Nanobody mutations against a CHC2-type zinc finger protein

The target is a zinc finger CHC2-type domain-containing protein from Pseudomonadota, possibly just one domain of it: MKKAHPTLGKHRNTNTDKPKKFGLNRALLPDPIEYLNARGYAVKGRGEWREMICPFHDDSTPSLRINSRKGCFKCMACEAKGGDLIAFHQLLTGKSFIEACKDLGAWENDK

The starting nanobody, numbered sequentially along the chain: EVQLVESGGGLVQPGGSLRLSCAASGSTFGINLKAWYRQAPGKGRELVAGISIIGDTKYADSVKGRFTISRDNAKNTLYLQMNSLRPEDTAVYYCAFRRRLSVGEEPEYYWGQGTLVTVSS

Computed backbone of the complex, before any changes:
């Protein structure tokens, strides 16, 4: 049974292999579901939008919706939200954008 | 709104140990970082230790190896175990919870009243 889908905004669709500057390369971001499973989150559902127990508030029922392709998310209970997996990781870890990109293996730096 | 109350401060000799506690009450919606800060006389407030939602910790260089941050989520309590205390650790220690529901929003910090730690012969 599907719940109402939050509109999390549009993700930038990056389909080029030639980055225009050093830094974030979205093609190197991990799959959002693999990311979540590796961290012990039980992700439910089978469609593009999945459900899980929200890590951003204390709840025993699945209240967070997360997109399996882009990692955008919204908690229907506490309203935590973000537009991609980077934002999700930042809220979990408290890290800056650059640190989160490096954690996710998506920061290109030749040095 | 979350309310934070620190305890466990006091006078201790160099080399001694103290365990600080921070009891949280009220709503913890959106708290994504829990931390201890300290402020020595005449100085600014500085981060001592932090712990993320997933349990990742960070420490100021001056306390690494001596201090340990931990938490008990069932009791809504944050701890700071302070070992091998030195006179320069003398400060008021503050518990802080950071609330952030989106990276596009400014974070909101909640602070305790502080607990004094004095390390002196």
């Amino acid at each position: 049974m599907k719940k109402a889908h939050p509109t999390l905004g549009k993700h930038r669709n990056t389909n080029t292999d030639k980055p225009k500057k050093f830094g974030l390369n979205r093609a190197l971001l991990p799959d959002p579901i693999e990311y979540l499973n590796a961290r012990g989150y039980a992700v439910k559902g089978r469609g593009e939008w999945r459900e899980m127990i929200c890590p951003f508030h204390d709840d025993s029922t699945p209240s967070l919706r997360i997109n399996s392709r882009k990692g955008c998310f919204k908690c229907m209970a506490c309203e935590a939200k973000g537009g991609d997996l980077i934002a999700f990781h930042q809220l979990l870890t408290g890290k800056s954008f650059i640190e989160a990109c490096k954690d996710l293996g998506a920061w290109e730096n030749d040095k | 709104e979350v309310q934070l109350v620190e305890s466990g401060g006091g006078l201790v000799q160099p080399g001694g140990s103290l365990r600080l506690s921070c009891a949280a009450s009220g709503s913890t919606f959106g708290i994504n970082l829990k931390a201890w800060y300290r402020q020595a006389p005449g100085k600014g407030r500085e981060l001592v230790a932090g712990i993320s939602i997933i349990g990742d910790t960070k420490y100021a260089d001056s306390v690494k190896g001596r201090f340990t941050i931990s938490r008990d989520n069932a009791k809504n309590t944050l701890y700071l175990q302070m070992n091998s205390l030195r006179p320069e650790d003398t400060a008021v220690y503050y518990c802080a919870f950071r609330r952030r529901l989106s990276v596009g929003e400014e974070p909101e910090y909640y602070w305790g009243q502080g607990t004094l730690v004095t390390v002196s012969s």

All structures and outcomes here were predicted by computer, and none was measured.

The first design, Ile31→Tyr + Asn32→Val in the nanobody's CDR1, ranked lower than the start. Ile31 had made no consistent contact, but Asn32 had hydrogen-bonded to the backbone of target Leu91, which a valine side chain cannot do. That loss may have mattered, though the variant had no reliable pose and the two mutations could not be separated.

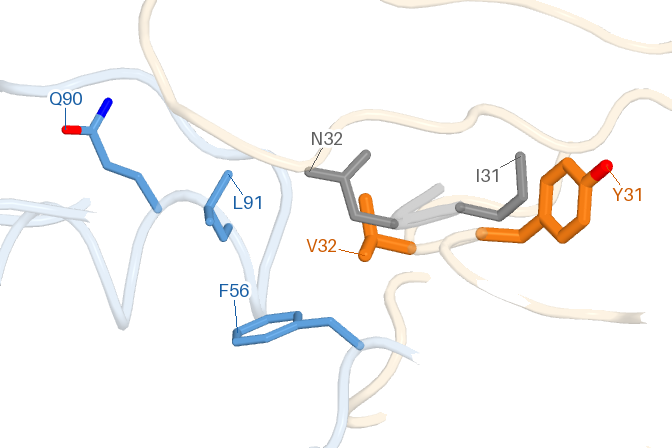
Ile31→Tyr + Asn32→Val near target Phe56, Gln90 and Leu91, with old side chains gray, new ones orange and target residues blue. Throughout, dashed lines are the polar contacts of just the one model drawn; the text counts only contacts that most of the models share.

Gly30→Asp + Ser102→Tyr, in CDR1 and CDR3, was predicted to weaken binding greatly. Gly30 had only grazed target Phe56, and Ser102 target Lys81 and Leu91. Larger residues may not have fitted, but the binding mode was too uncertain to tell.

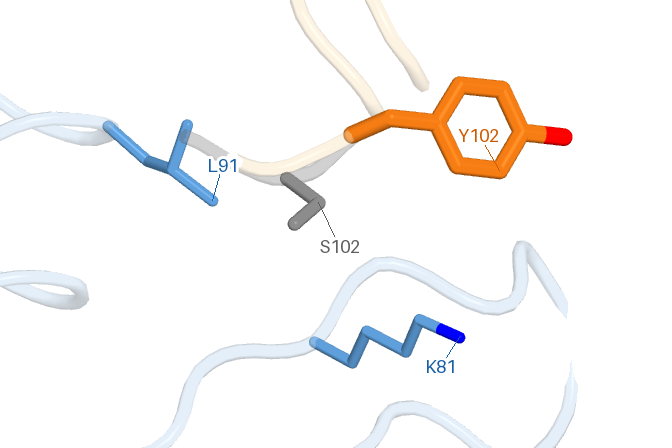
Ser102→Tyr near target Lys81 and Leu91, with the variant laid onto the earlier pose.

With Ile53→Thr in CDR2, the modelled interface deteriorated sharply. Ile53 had rested against target Pro55, Phe56 and Leu92, with a main-chain hydrogen bond to Leu92. No dependable pose emerged for the smaller, more polar threonine, suggesting that this greasy patch needs a hydrophobic partner.

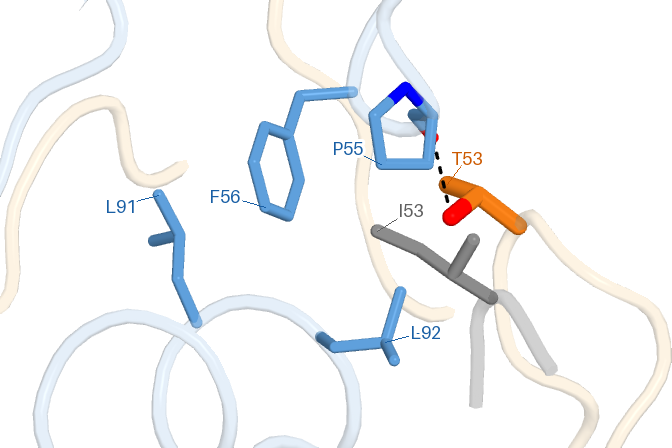
Ile53→Thr beside target Pro55, Phe56, Leu91 and Leu92.

Asn32→Lys was expected to be a much weaker binder and could not be placed with confidence. A long, charged lysine is probably a poor substitute for the short amide that bonded to the target's Leu91 backbone.

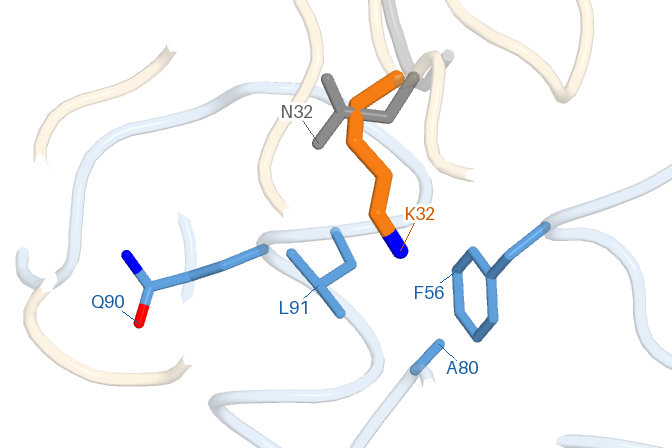
Asn32→Lys near target Phe56, Ala80, Gln90 and Leu91, with the variant laid onto the earlier pose.

Phe29→Trp in CDR1 ranked far higher and became the best design so far. Both rings lay against target His57 and Cys78, so the gain plausibly came from the larger indole covering the same surface more fully.

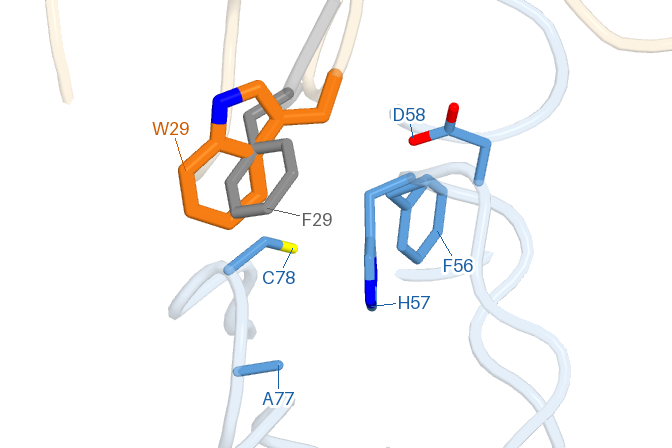
Phe29→Trp beside target Phe56, His57, Asp58, Ala77 and Cys78.

Ile54→Leu + Arg100→Gln, in CDR2 and CDR3, was predicted to strengthen binding further, and both were carried forward with Trp29. Ile54 had touched only target Leu92, whereas leucine also reached Tyr41 and formed a main-chain hydrogen bond with Leu92. Gln100 leaned on target Leu91 as arginine had, without the charge. The new contacts point toward Leu54, but neither mutation was tried alone.

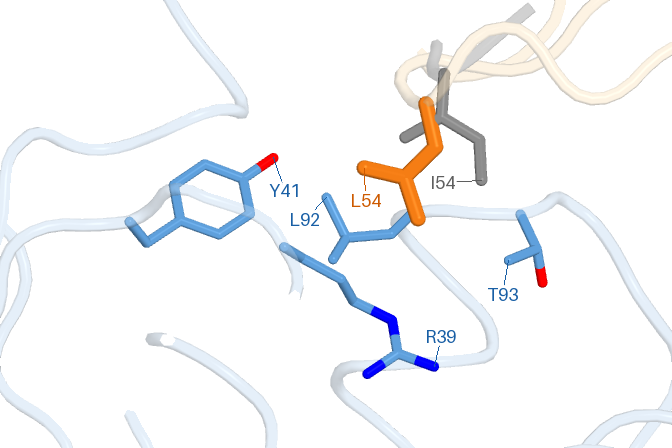
Ile54→Leu beside target Arg39, Tyr41, Leu92 and Thr93.

Trp29→Leu was expected to reduce affinity relative to that design. Leucine still met target His57 and Cys78, but presumably covered them less well. Tryptophan had now outranked both phenylalanine and leucine, consistent with a preference for a broad, flat ring.

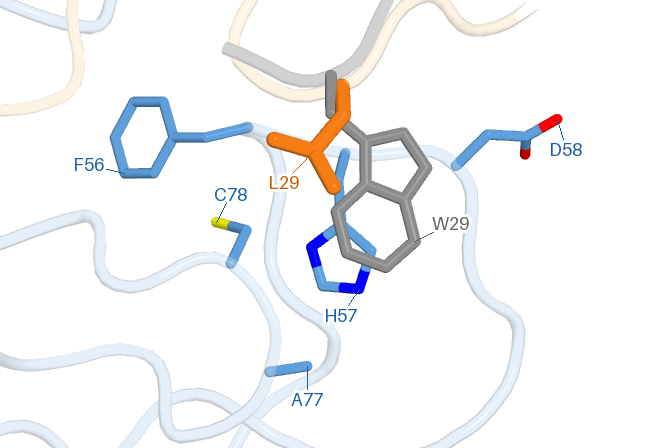
Trp29→Leu beside target Phe56, His57, Asp58, Ala77 and Cys78.

Ser52→Phe + Ser102→Lys ranked far lower than the best design so far and gave no trustworthy pose. In CDR2, Ser52 had been hydrogen-bonding to the backbone of target Leu92 and sitting against Thr93. Phenylalanine adds bulk and lacks the hydroxyl, while lysine at 102 would bring a positive charge near target Lys81. Either could have been responsible.

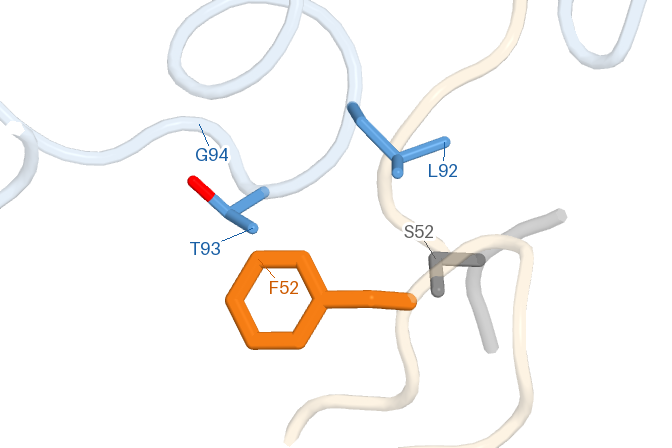
Ser52→Phe near target Leu92, Thr93 and Gly94.

Arg98→Asn in CDR3 left predicted binding about the same and was not kept. Arginine had merely brushed target Gly94, and asparagine made no lasting contact, so this position seemed to contribute little.

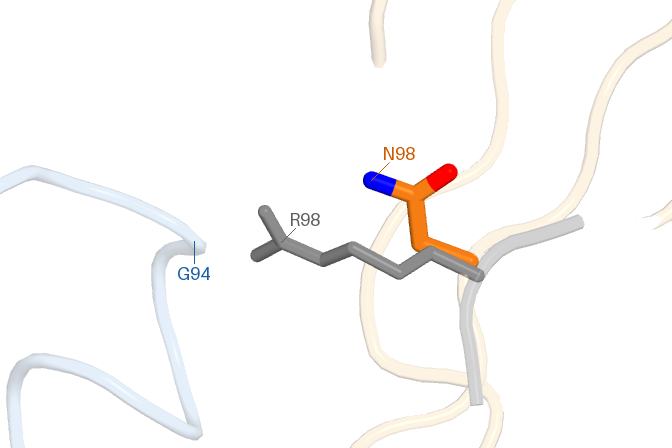
Arg98→Asn near target Gly94.

The modelled interface deteriorated badly with Asp56→His in CDR2. Aspartate had been in marginal contact with target Thr93. Histidine hydrogen-bonded to target Glu79 instead, but with the nanobody in a different pose, so this bond was no addition to the existing interface.

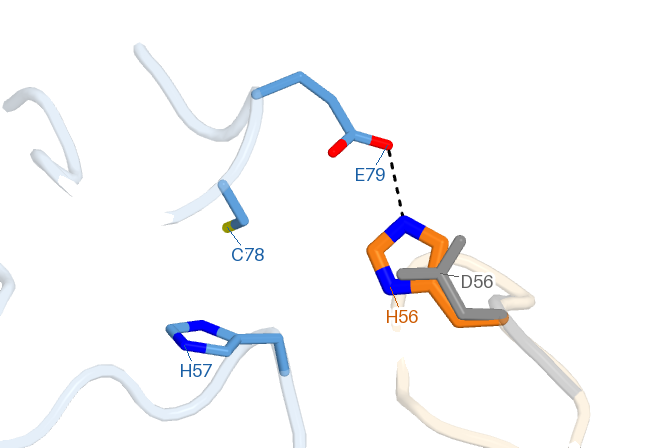
Asp56→His near target His57, Cys78 and Glu79, with the old binder laid onto the new pose.

Gly30→Met + Ser102→Leu was expected to be a far weaker binder. Met30 kept the main-chain hydrogen bond that Gly30 was by then making with target Phe56, and added side-chain contact with Phe56 and Ala80. Leu102 pressed against target Lys81. Elsewhere, however, Asn32 lost its bond to target Leu91, Gln100 lost contact with that residue, and the nanobody's Leu101 came away from Ala80. The extra bulk seems to have displaced neighboring anchors.

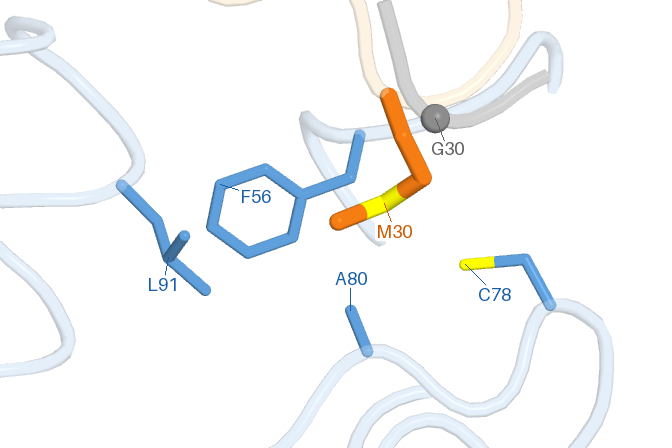
Gly30→Met beside target Phe56, Cys78, Ala80 and Leu91.

Ile31→Leu + Leu101→Val also ranked far lower. Leu31 sat more firmly on target Phe56 than isoleucine had, and Ser102 settled against target Lys81. In CDR3, Val101 kept the main-chain bond to Lys81 but no longer reached target Ala80. That lost contact is a plausible cause, although Leu31 may share the blame.

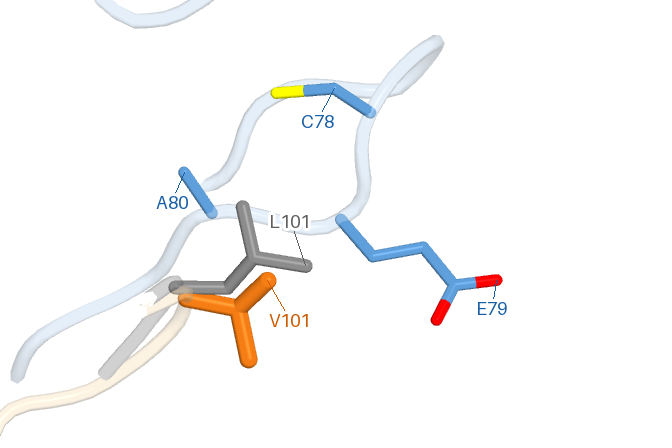
Leu101→Val beside target Cys78, Glu79 and Ala80.

Leu101→Asp on its own was predicted to weaken binding severely, and its placement was unreliable. It replaced the hydrophobic group on target Ala80 with a short, charged one, which would be costly to bury and might be repelled by target Glu79.

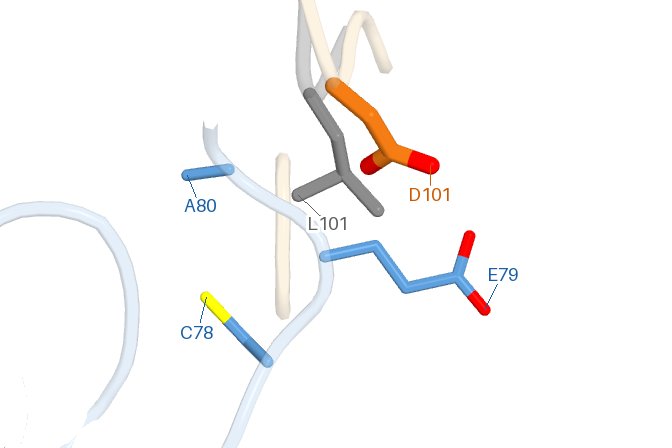
Leu101→Asp near target Cys78, Glu79 and Ala80.

Asp56→Leu was expected to reduce affinity substantially. Leucine made fuller contact with target Thr93 than aspartate had, so the contacts do not explain the drop. Since histidine also fared poorly, the aspartate may help through its charge or by shaping CDR2.

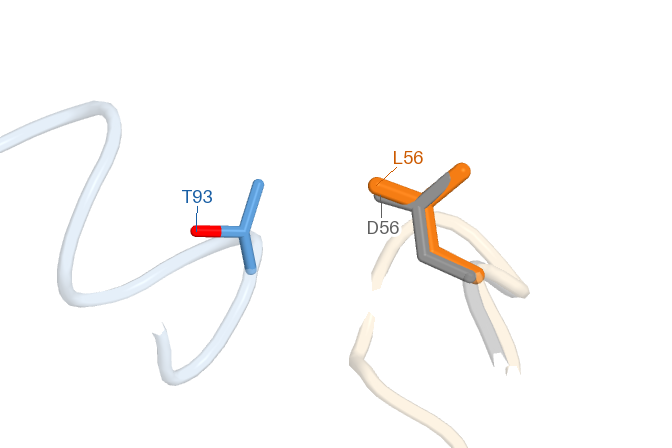
Asp56→Leu beside target Thr93.

Gly30→Ser + Ser52→Asp ranked about level with the best design so far and was not adopted. Ser30 preserved the main-chain bond to target Phe56. Asp52 stayed against target Thr93 but lost the bond to the Leu92 backbone, while Ser102 gained contact with target Lys81. Small residues appeared tolerable at both positions, though opposing effects could have cancelled.

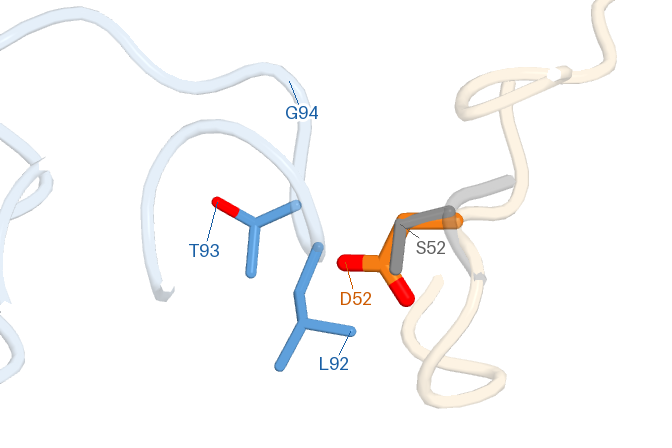
Ser52→Asp beside target Leu92, Thr93 and Gly94.

With Leu101→Tyr the modelled interface improved, and the mutation was kept. Tyrosine retained the Ala80 contact and the main-chain bond to Lys81, and extended over target Cys78 and Glu79. Trp29 also gained a hydrogen bond to target Asp58. The ring probably covered a surface that leucine only partly reached, which fits the poor showing of the shorter valine and aspartate.

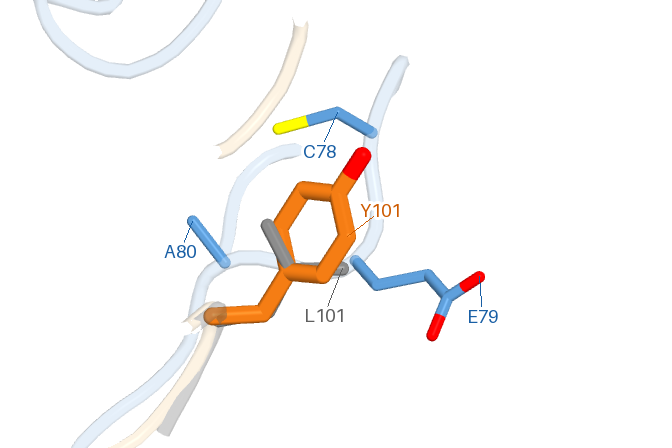
Leu101→Tyr beside target Cys78, Glu79 and Ala80.

That made Phe29→Trp + Ile54→Leu + Arg100→Gln + Leu101→Tyr the best design overall. It ranked far higher than the start and had a confidently predicted interface.

Its sequence: EVQLVESGGGLVQPGGSLRLSCAASGSTWGINLKAWYRQAPGKGRELVAGISILGDTKYADSVKGRFTISRDNAKNTLYLQMNSLRPEDTAVYYCAFRRQYSVGEEPEYYWGQGTLVTVSS

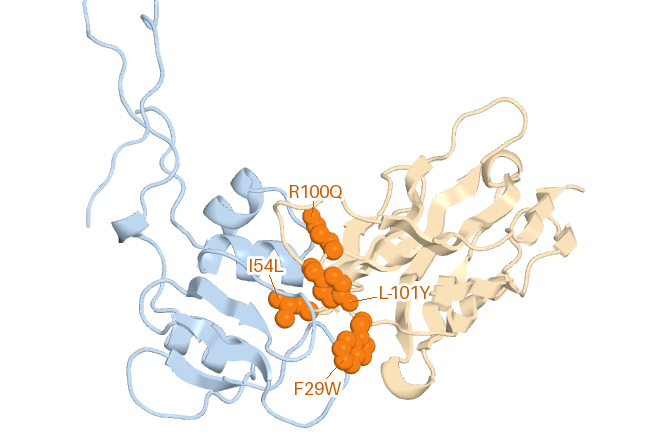
The whole final complex, with the target pale blue, the nanobody pale orange and side chains that differ from the start as orange spheres.

For this target, the predictions favor large aromatics against its loops: tryptophan at nanobody position 29 for His57, Asp58 and Cys78, and tyrosine at 101 for Cys78 through Ala80. Around the target helix carrying Leu91 and Leu92, they favor hydrophobic contact from Ile53, Leu54 and Val103, although the last was never varied and Leu54 was only tried together with Gln100. Hydrogen bonds to the target's backbone complete the modelled interface, from the side chains of Asn32 and Ser52 and the main chain at 30, 53, 54 and 101.

The predictions argue against a smaller side chain at 29, a small polar one at 53, a short or acidic one at 101, and replacing Asn32 or Asp56. Positions 30, 52 and 102 look safest kept small, with the caveat that bulky residues there were only tried in paired mutations.